# Reshaping a nanobody against SUMO

An aspartate on a loop of the target draws three positively charged side chains from the starting nanobody. The target is small ubiquitin-related modifier (SUMO) from the fish group Clupeocephala. All structures and outcomes here are predictions, with no binding measurements behind them.

Target sequence: MCNQKWPGLHEGVKTENDHINLKVAGQDGSVVQFKIKRHTPLSKLMKAYCERQGLSIRQIRFRFDGQPINETDTPAQLEMEDEDTIDVFQQQTGGLC

Starting nanobody: QVQLVESGGGLVQAEGSLRLSCLVSGDISSANKLGWYRQAPGKQREFVARIRRSGTERYADSVRGRFTISKDNSKKTLYLQMGSLQPEDTAVYYCRLDDPMSYWGQGTQVTVSS

The two are predicted to dock like this:
């Protein structure tokens, strides 16, 4: 790569493959896969997961590498890679401790 | 089928150090992610640290600066070096491998006495 000013050269990765596959893993070992554009807010995935699983989004938390996923976070912003896993946890509302 | 076996847990005094090992039955050089989680009694399993195939590391805020994750591909082993241990670090520690399915070890108990 000797010329970064080549005409038509752009961040080709973005224009050639905007989608990644993500897994959503529950505490019970369940896994649901989603395909999402790297720049689409993850709230869309979280809502789809809740609808598919029959869960209220208020009852669960989504985390990536231990960090809470916010409504406006995108896969690109969180530096997610293809086949990464999002972990689902119960909102602590009435459990022990 | 991949199996993970943790070892190196035990009882240690506060401010002490401990190194956990996770032996993997397969080649770990191609694994997308390898990581450590922990579960204290009455709590949900929580993230501790992970290392990607590229070597990039992430840590939970509660352990950053005290714990170090590493791997040795030739020994097929993932490590967690734990320093400055506190009683709140007491938990069962699990290793996890993602490639592309997630595999978990049986866990090793770490108990930090005050």
């Amino acid at each position: 790569m000797c010329n970064q000013k080549w005409p038509g050269l752009h961040e080709g990765v973005k224009t050639e493959n905007d989608h990644i596959n993500l897994k959503v893993a529950g505490q019970d070992g369940s896994v649901v896969q989603f395909k999402i554009k790297r720049h689409t807010p993850l709230s869309k995935l979280m809502k789809a997961y809740c609808e598919r699983q029959g869960l209220s989004i208020r009852q669960i938390r989504f985390r990536f590498d231990g960090q809470p996923i916010n409504e406006t976070d995108t896969p690109a912003q969180l530096e997610m890679e293809d086949e990464d896993t999002i972990d689902v946890f119960q909102q602590q509302t009435g459990g022990l401790c | 089928q991949v199996q993970l076996v943790e070892s190196g847990g035990g009882l240690v005094q506060a401010e002490g150090s401990l190194r956990l090992s996770c032996l993997v039955s397969g080649d770990i050089s191609s694994a997308n992610k390898l990581g450590w989680y922990r579960q204290a009694p009455g709590k949900q399993r929580e993230f501790v640290a992970r290392i990607r195939r590229s070597g990039t590391e992430r840590y939970a805020d509660s352990v950053r600066g005290r714990f170090t994750i590493s791997k040795d591909n030739s020994k097929k082993t993932l490590y967690l070096q734990m320093g400055s241990l506190q009683p709140e670090d007491t938990a069962v520690y699990y290793c996890r491998l993602d490639d592309p399915m997630s595999y978990w070890g049986q866990g090793t108990q770490v108990t930090v006495s005050s």

Numbering runs sequentially along each chain, not by an antibody scheme. The aspartate is the target's D65, and its partners are the nanobody's K33, R50 and R58. Each candidate is built on, and compared with, the best design so far, called the template.

## K33->S / R52->Y

In CDR1, K33 forms salt bridges with target D65 and D84. In CDR2, R52 bridges to target E81 and D84 and hydrogen-bonds to the backbone of E79. By the model, the candidate is far less likely to bind, and no reliable pose emerges. Removing two positive charges probably leaves these acids without enough partners.

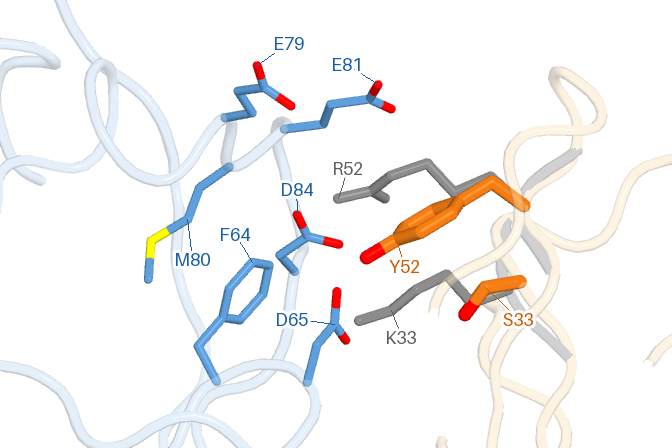
R52->Y / K33->S laid onto the template's pose, with old side chains gray, new ones orange and target residues, including D65, E81 and D84, blue. Throughout, dashed lines are the polar contacts of just the one model drawn; the discussion ignores those that don't recur across predictions.

## D99->S / M101->R

Both positions lie in CDR3, where D99 has no lasting contact and M101 only grazes target K23. The model finds this candidate more likely to bind, and it becomes the template. The contacts stay the same and do not explain the gain, though a more positive loop may suit the acidic site.

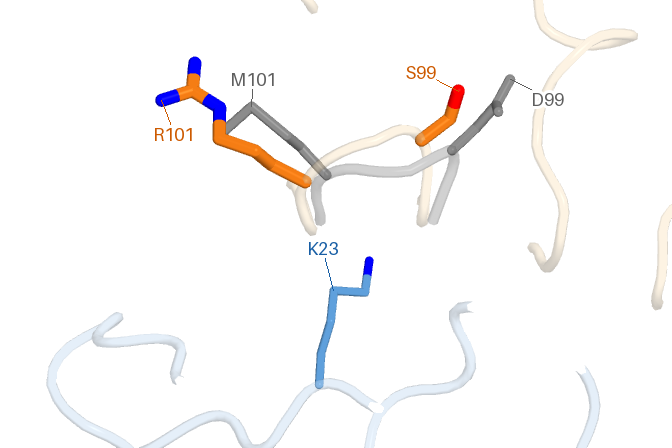
D99->S / M101->R near target K23.

## R52->Y / R96->Y

R52 pairs with target E81 and D84, and R96 in CDR3 with target D87. Binding becomes far less likely in the model, which cannot place the nanobody with confidence. Tyrosine can donate a hydrogen bond but presumably cannot stand in for the lost charges.

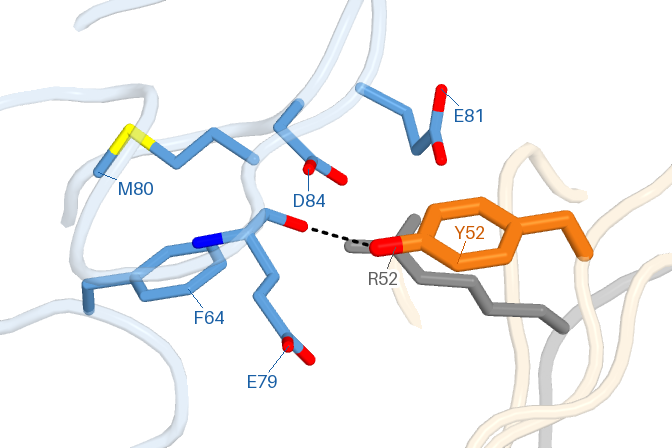
R52->Y beside target E79, E81 and D84.

## R58->F / R101->F

R58 in CDR2 lies against target D65 and forms salt bridges with it and E79, while R101 brushes target K23. The prediction is a candidate far less likely to bind, with no dependable pose. Phenylalanine offers carboxylates neither a charge nor a hydrogen bond, though either replacement could be responsible.

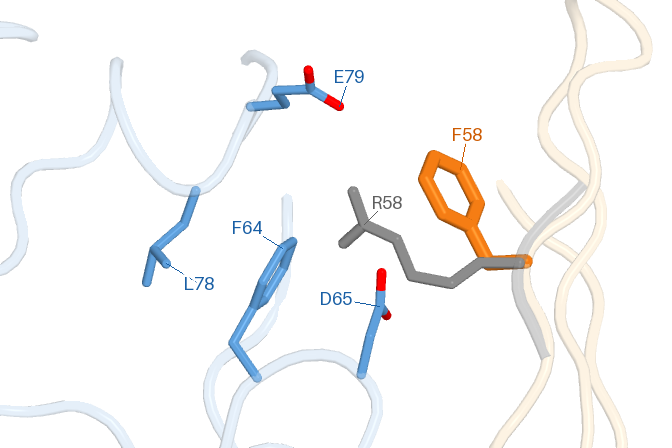
R58->F laid onto the template's pose, near target D65 and E79.

## R58->Y / P100->Y

R58 bridges target D65 and E79, and the backbone of P100 in CDR3 hydrogen-bonds to target K23. This pair makes predicted binding far less likely and leaves the pose uncertain. A large ring may fit poorly beside D65, and losing proline may also alter the loop.

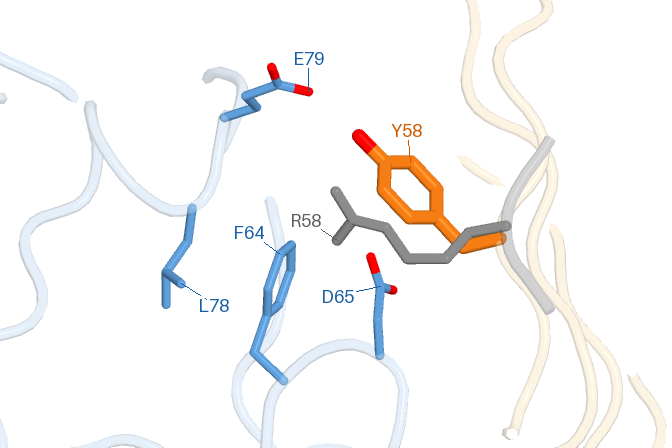
R58->Y near target D65 and E79.

## D98->E / S102->K

D98 and S102, both in CDR3, make only glancing contact with target K23 and T85. By the model, the candidate is far less likely to bind. No convincing pose is found, so the cause is unclear, but the longer side chains may crowd the strands, or the new lysine may repel K23.

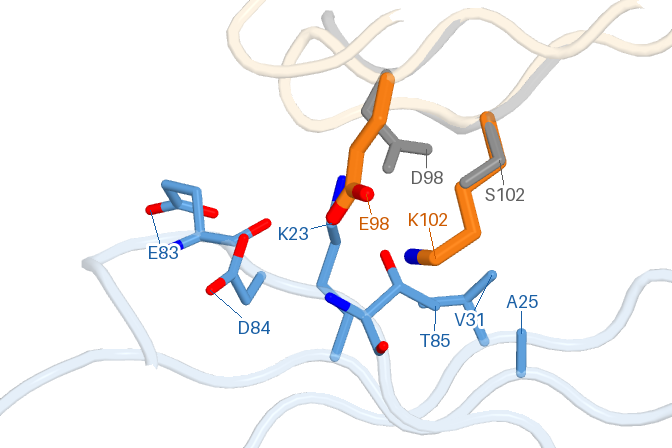
D98->E / S102->K laid onto the template's pose, near target K23 and T85.

## R50->K / R58->P

Both CDR2 arginines rest against target D65 and form salt bridges with it, and R58 also reaches E79. The model rates binding far less likely. In a shifted pose, K50 bridges to target D65 and D84, P58 hardly reaches D65, and the nanobody's K33 loses its bridge there. New contacts with target E81, E83 and D84 apparently cannot make up for the weakened hold on D65.

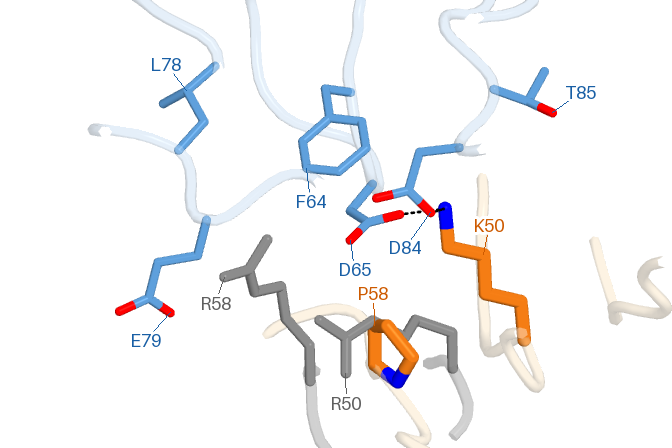
R58->P / R50->K near target D65, E79 and D84.

## S54->D / P100->T

S54 in CDR2 has no persistent contact, while P100 offers its backbone to target K23. The candidate comes out less likely to bind in the model. The bond to K23 simply passes to the nanobody's S99, and D54 finds no partner. The contacts explain little, but an added negative charge may be unwelcome near this site.

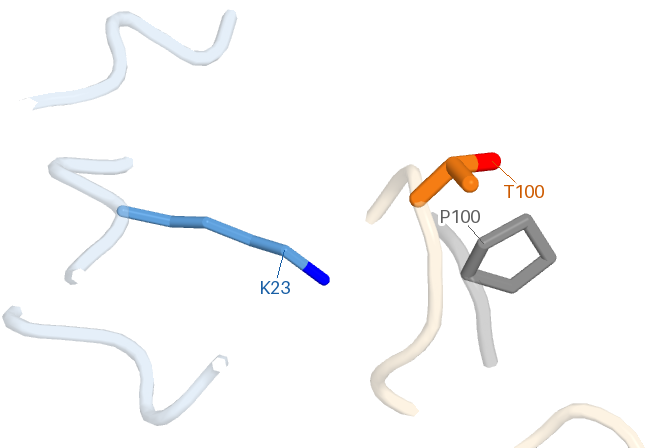
P100->T beside target K23.

## R52->E / S102->I

R52 pairs with target E81 and D84, and S102 skims target K23 and T85. Predicted binding is far less likely, with no trustworthy pose. The glutamate probably turns attraction into repulsion, which would mask any effect of the isoleucine.

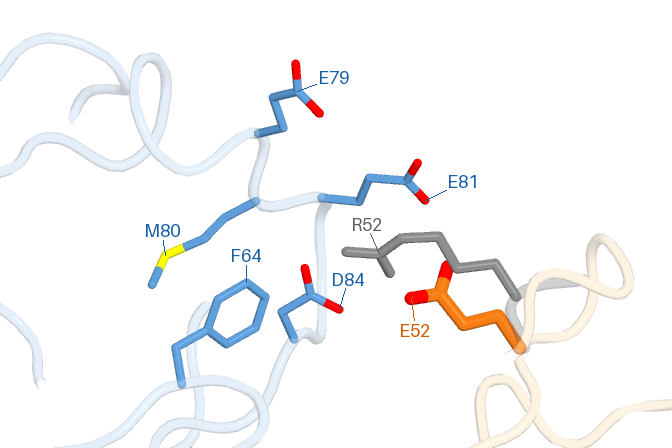
R52->E among target E79, E81 and D84.

## R52->Y / S102->V

Again the old residues are R52, with its salt bridges to target E81 and D84, and S102, with its light touch on K23 and T85. The model judges the candidate far less likely to bind and settles on no pose. Every candidate lacking R52 so far has fared this way, which points to that loss more than to the valine.

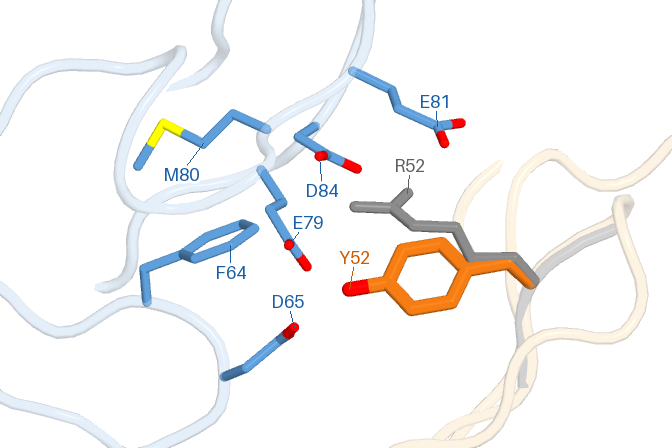
R52->Y laid onto the template's pose, near target E79, E81 and D84.

## K33->A / R52->Y

K33 bridges to target D65 and D84, and R52 to E81 and D84. Once more, binding is far less likely by the model, and the pose is unresolved. Alanine does no better than serine at 33, perhaps because both pairings strip D84 of its two charged partners.

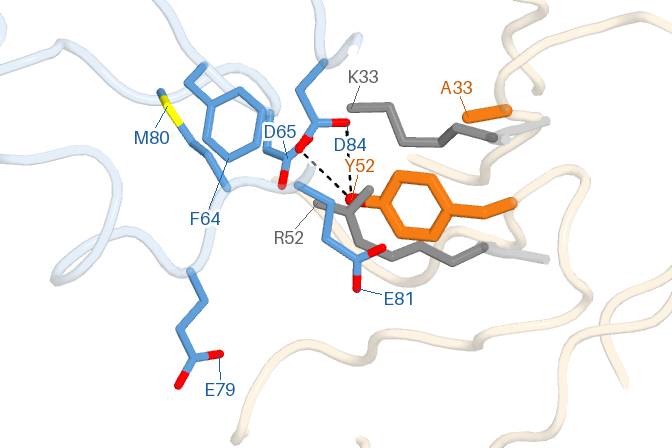
R52->Y / K33->A near target D65, E81 and D84.

## P100->N / S102->V

The backbone of P100 bonds to target K23, and S102 lightly touches K23 and T85. This candidate is more likely to bind, by the model, and becomes the template.

The pose shifts. V102 makes a backbone-to-backbone hydrogen bond with target G29, N100 grazes K23 and V31, and the nanobody's S99 takes over the bond to K23. Meanwhile K33 loses target D84, and framework residues Y37 and Q44 lose target D87 and F89, respectively. Valine favors an extended backbone, which may help CDR3 pair with the strand, although the two replacements share the credit.

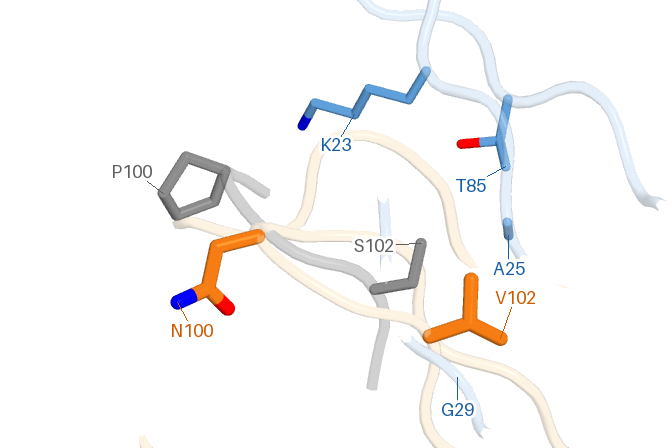
S102->V / P100->N near target K23, G29 and T85.

## K33->R / R50->L

K33 and R50 each form a salt bridge with target D65. The model finds the candidate about as likely to bind, so the template stays. R33 bridges to target D65 and D84 and bonds to the backbone of T85, while L50 scarcely meets D65. The gain at one position may offset the loss at the other.

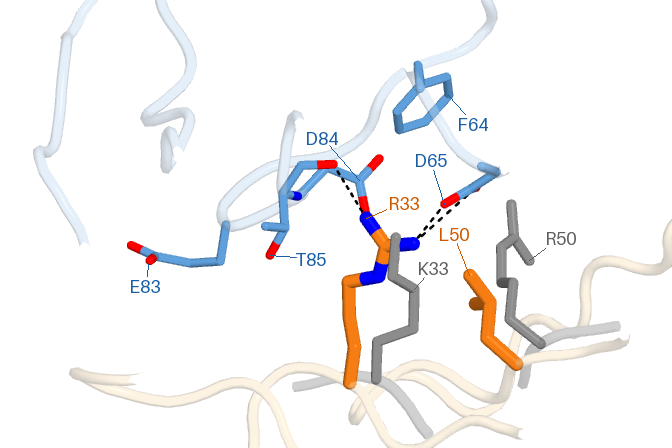
K33->R / R50->L near target D65, D84 and T85.

## R50->K / R52->K

R50 pairs with target D65, while R52 pairs with E81 and D84, lies against E81 and bonds to the backbone of E79. The candidate is predicted to be far less likely to bind.

Both lysines form salt bridges, but K52 lacks the backbone bond and the packing. The nanobody's K33 and R58 also lose contacts with target D65, and its F47 with G66. Charge alone seems insufficient: arginine's flat, multi-donor tip probably matters too.

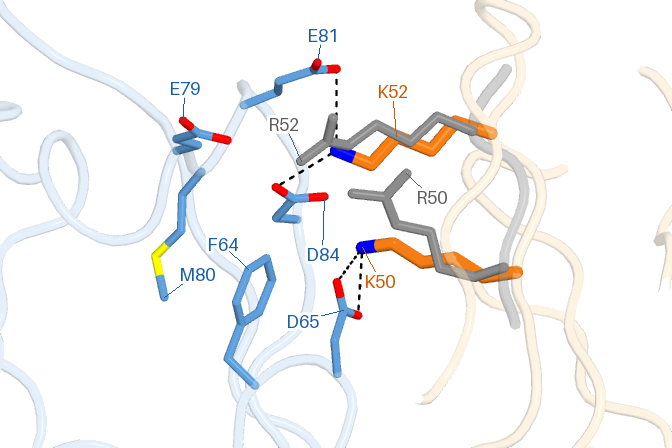
R52->K / R50->K near target D65, E79, E81 and D84.

## N32->S / K33->A

In CDR1, N32 just reaches target E83, and K33 bridges to D65. By the model, binding becomes more likely, and this is the new template. S32 hydrogen-bonds to target K23 and the backbone of E83 and nestles against E83, while A33 has no stable contact. The smaller residues may let CDR1 sit closer, with R50 and R58 still supplying charge to target D65.

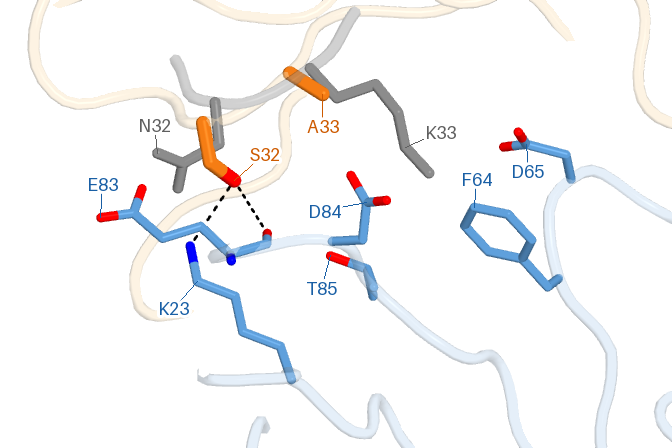
N32->S / K33->A near target K23, D65 and E83.

## S32->R / R58->A

S32 bonds to target K23 and the backbone of E83, and R58 bridges to D65. The model makes this candidate less likely to bind. R32 still lies against E83 and A58 against D65, but both hydrogen bonds and the salt bridge are gone. Nonspecific contact seems a poor substitute for these polar links.

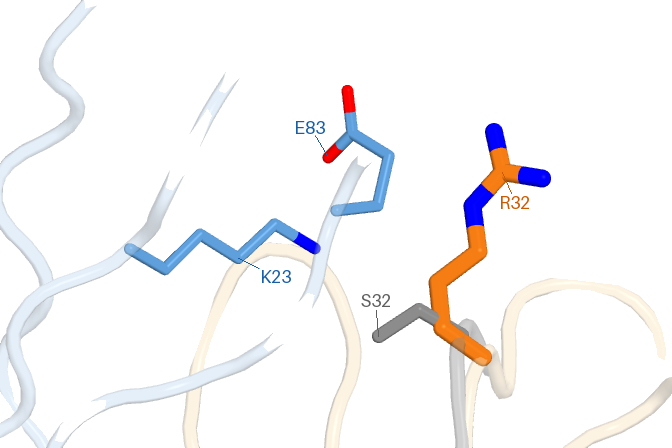
S32->R beside target K23 and E83.

## R58->H / D98->N

R58 forms a salt bridge with target D65, and D98 now hydrogen-bonds to target T85. Predicted binding is about as likely as before, and the template is kept. H58 rests on D65 and hydrogen-bonds to it, N98 only grazes T85, and the nanobody's S32 loses its bond to target K23. Histidine may preserve enough of arginine's role, or removing an acid may offset the losses.

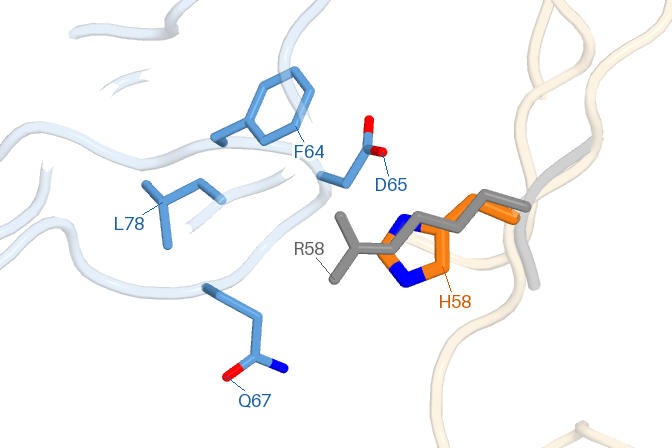
R58->H near target F64, D65 and Q67.

## The resulting design

The best design carries N32->S / K33->A / D99->S / P100->N / M101->R / S102->V. By the model, it is far more likely to bind than the starting nanobody, and its interface is predicted with confidence.

Final nanobody: QVQLVESGGGLVQAEGSLRLSCLVSGDISSASALGWYRQAPGKQREFVARIRRSGTERYADSVRGRFTISKDNSKKTLYLQMGSLQPEDTAVYYCRLDSNRVYWGQGTQVTVSS

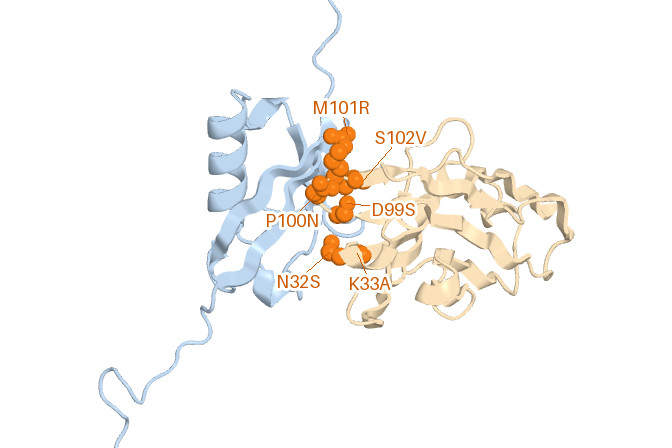
The final complex, with the target pale blue, the nanobody pale orange and side chains that differ from the start as orange spheres.

## What the predictions favor

The target's acidic loops call for well-placed positive side chains. The clearest preference is for the nanobody's R52, which engages target E81, D84 and the backbone of E79. Every candidate replacing it fares far worse in the model, even with lysine, although each carries a second change.

The nanobody's R50 and R58 pair with target D65, framework F47 lies over D65 and G66, and R96 pairs with D87. There is some latitude around D65: leucine at 50 is tolerated alongside R33, histidine at 58 alongside N98, and alanine at 33 alongside S32.

Beside the acids, the predictions favor compact residues and backbone hydrogen bonds. The nanobody's S32 links target K23 and E83, D98 bonds to T85, and the backbone of S99 to K23. R101 reaches the backbone of target D28, and V102 pairs with G29.

The predictions argue against giving up R52, adding acids to CDR2, exchanging its arginines for lysines, or placing phenylalanine, tyrosine or proline at 58. Because all replacements come in pairs, these preferences are firmest for the combinations actually tried.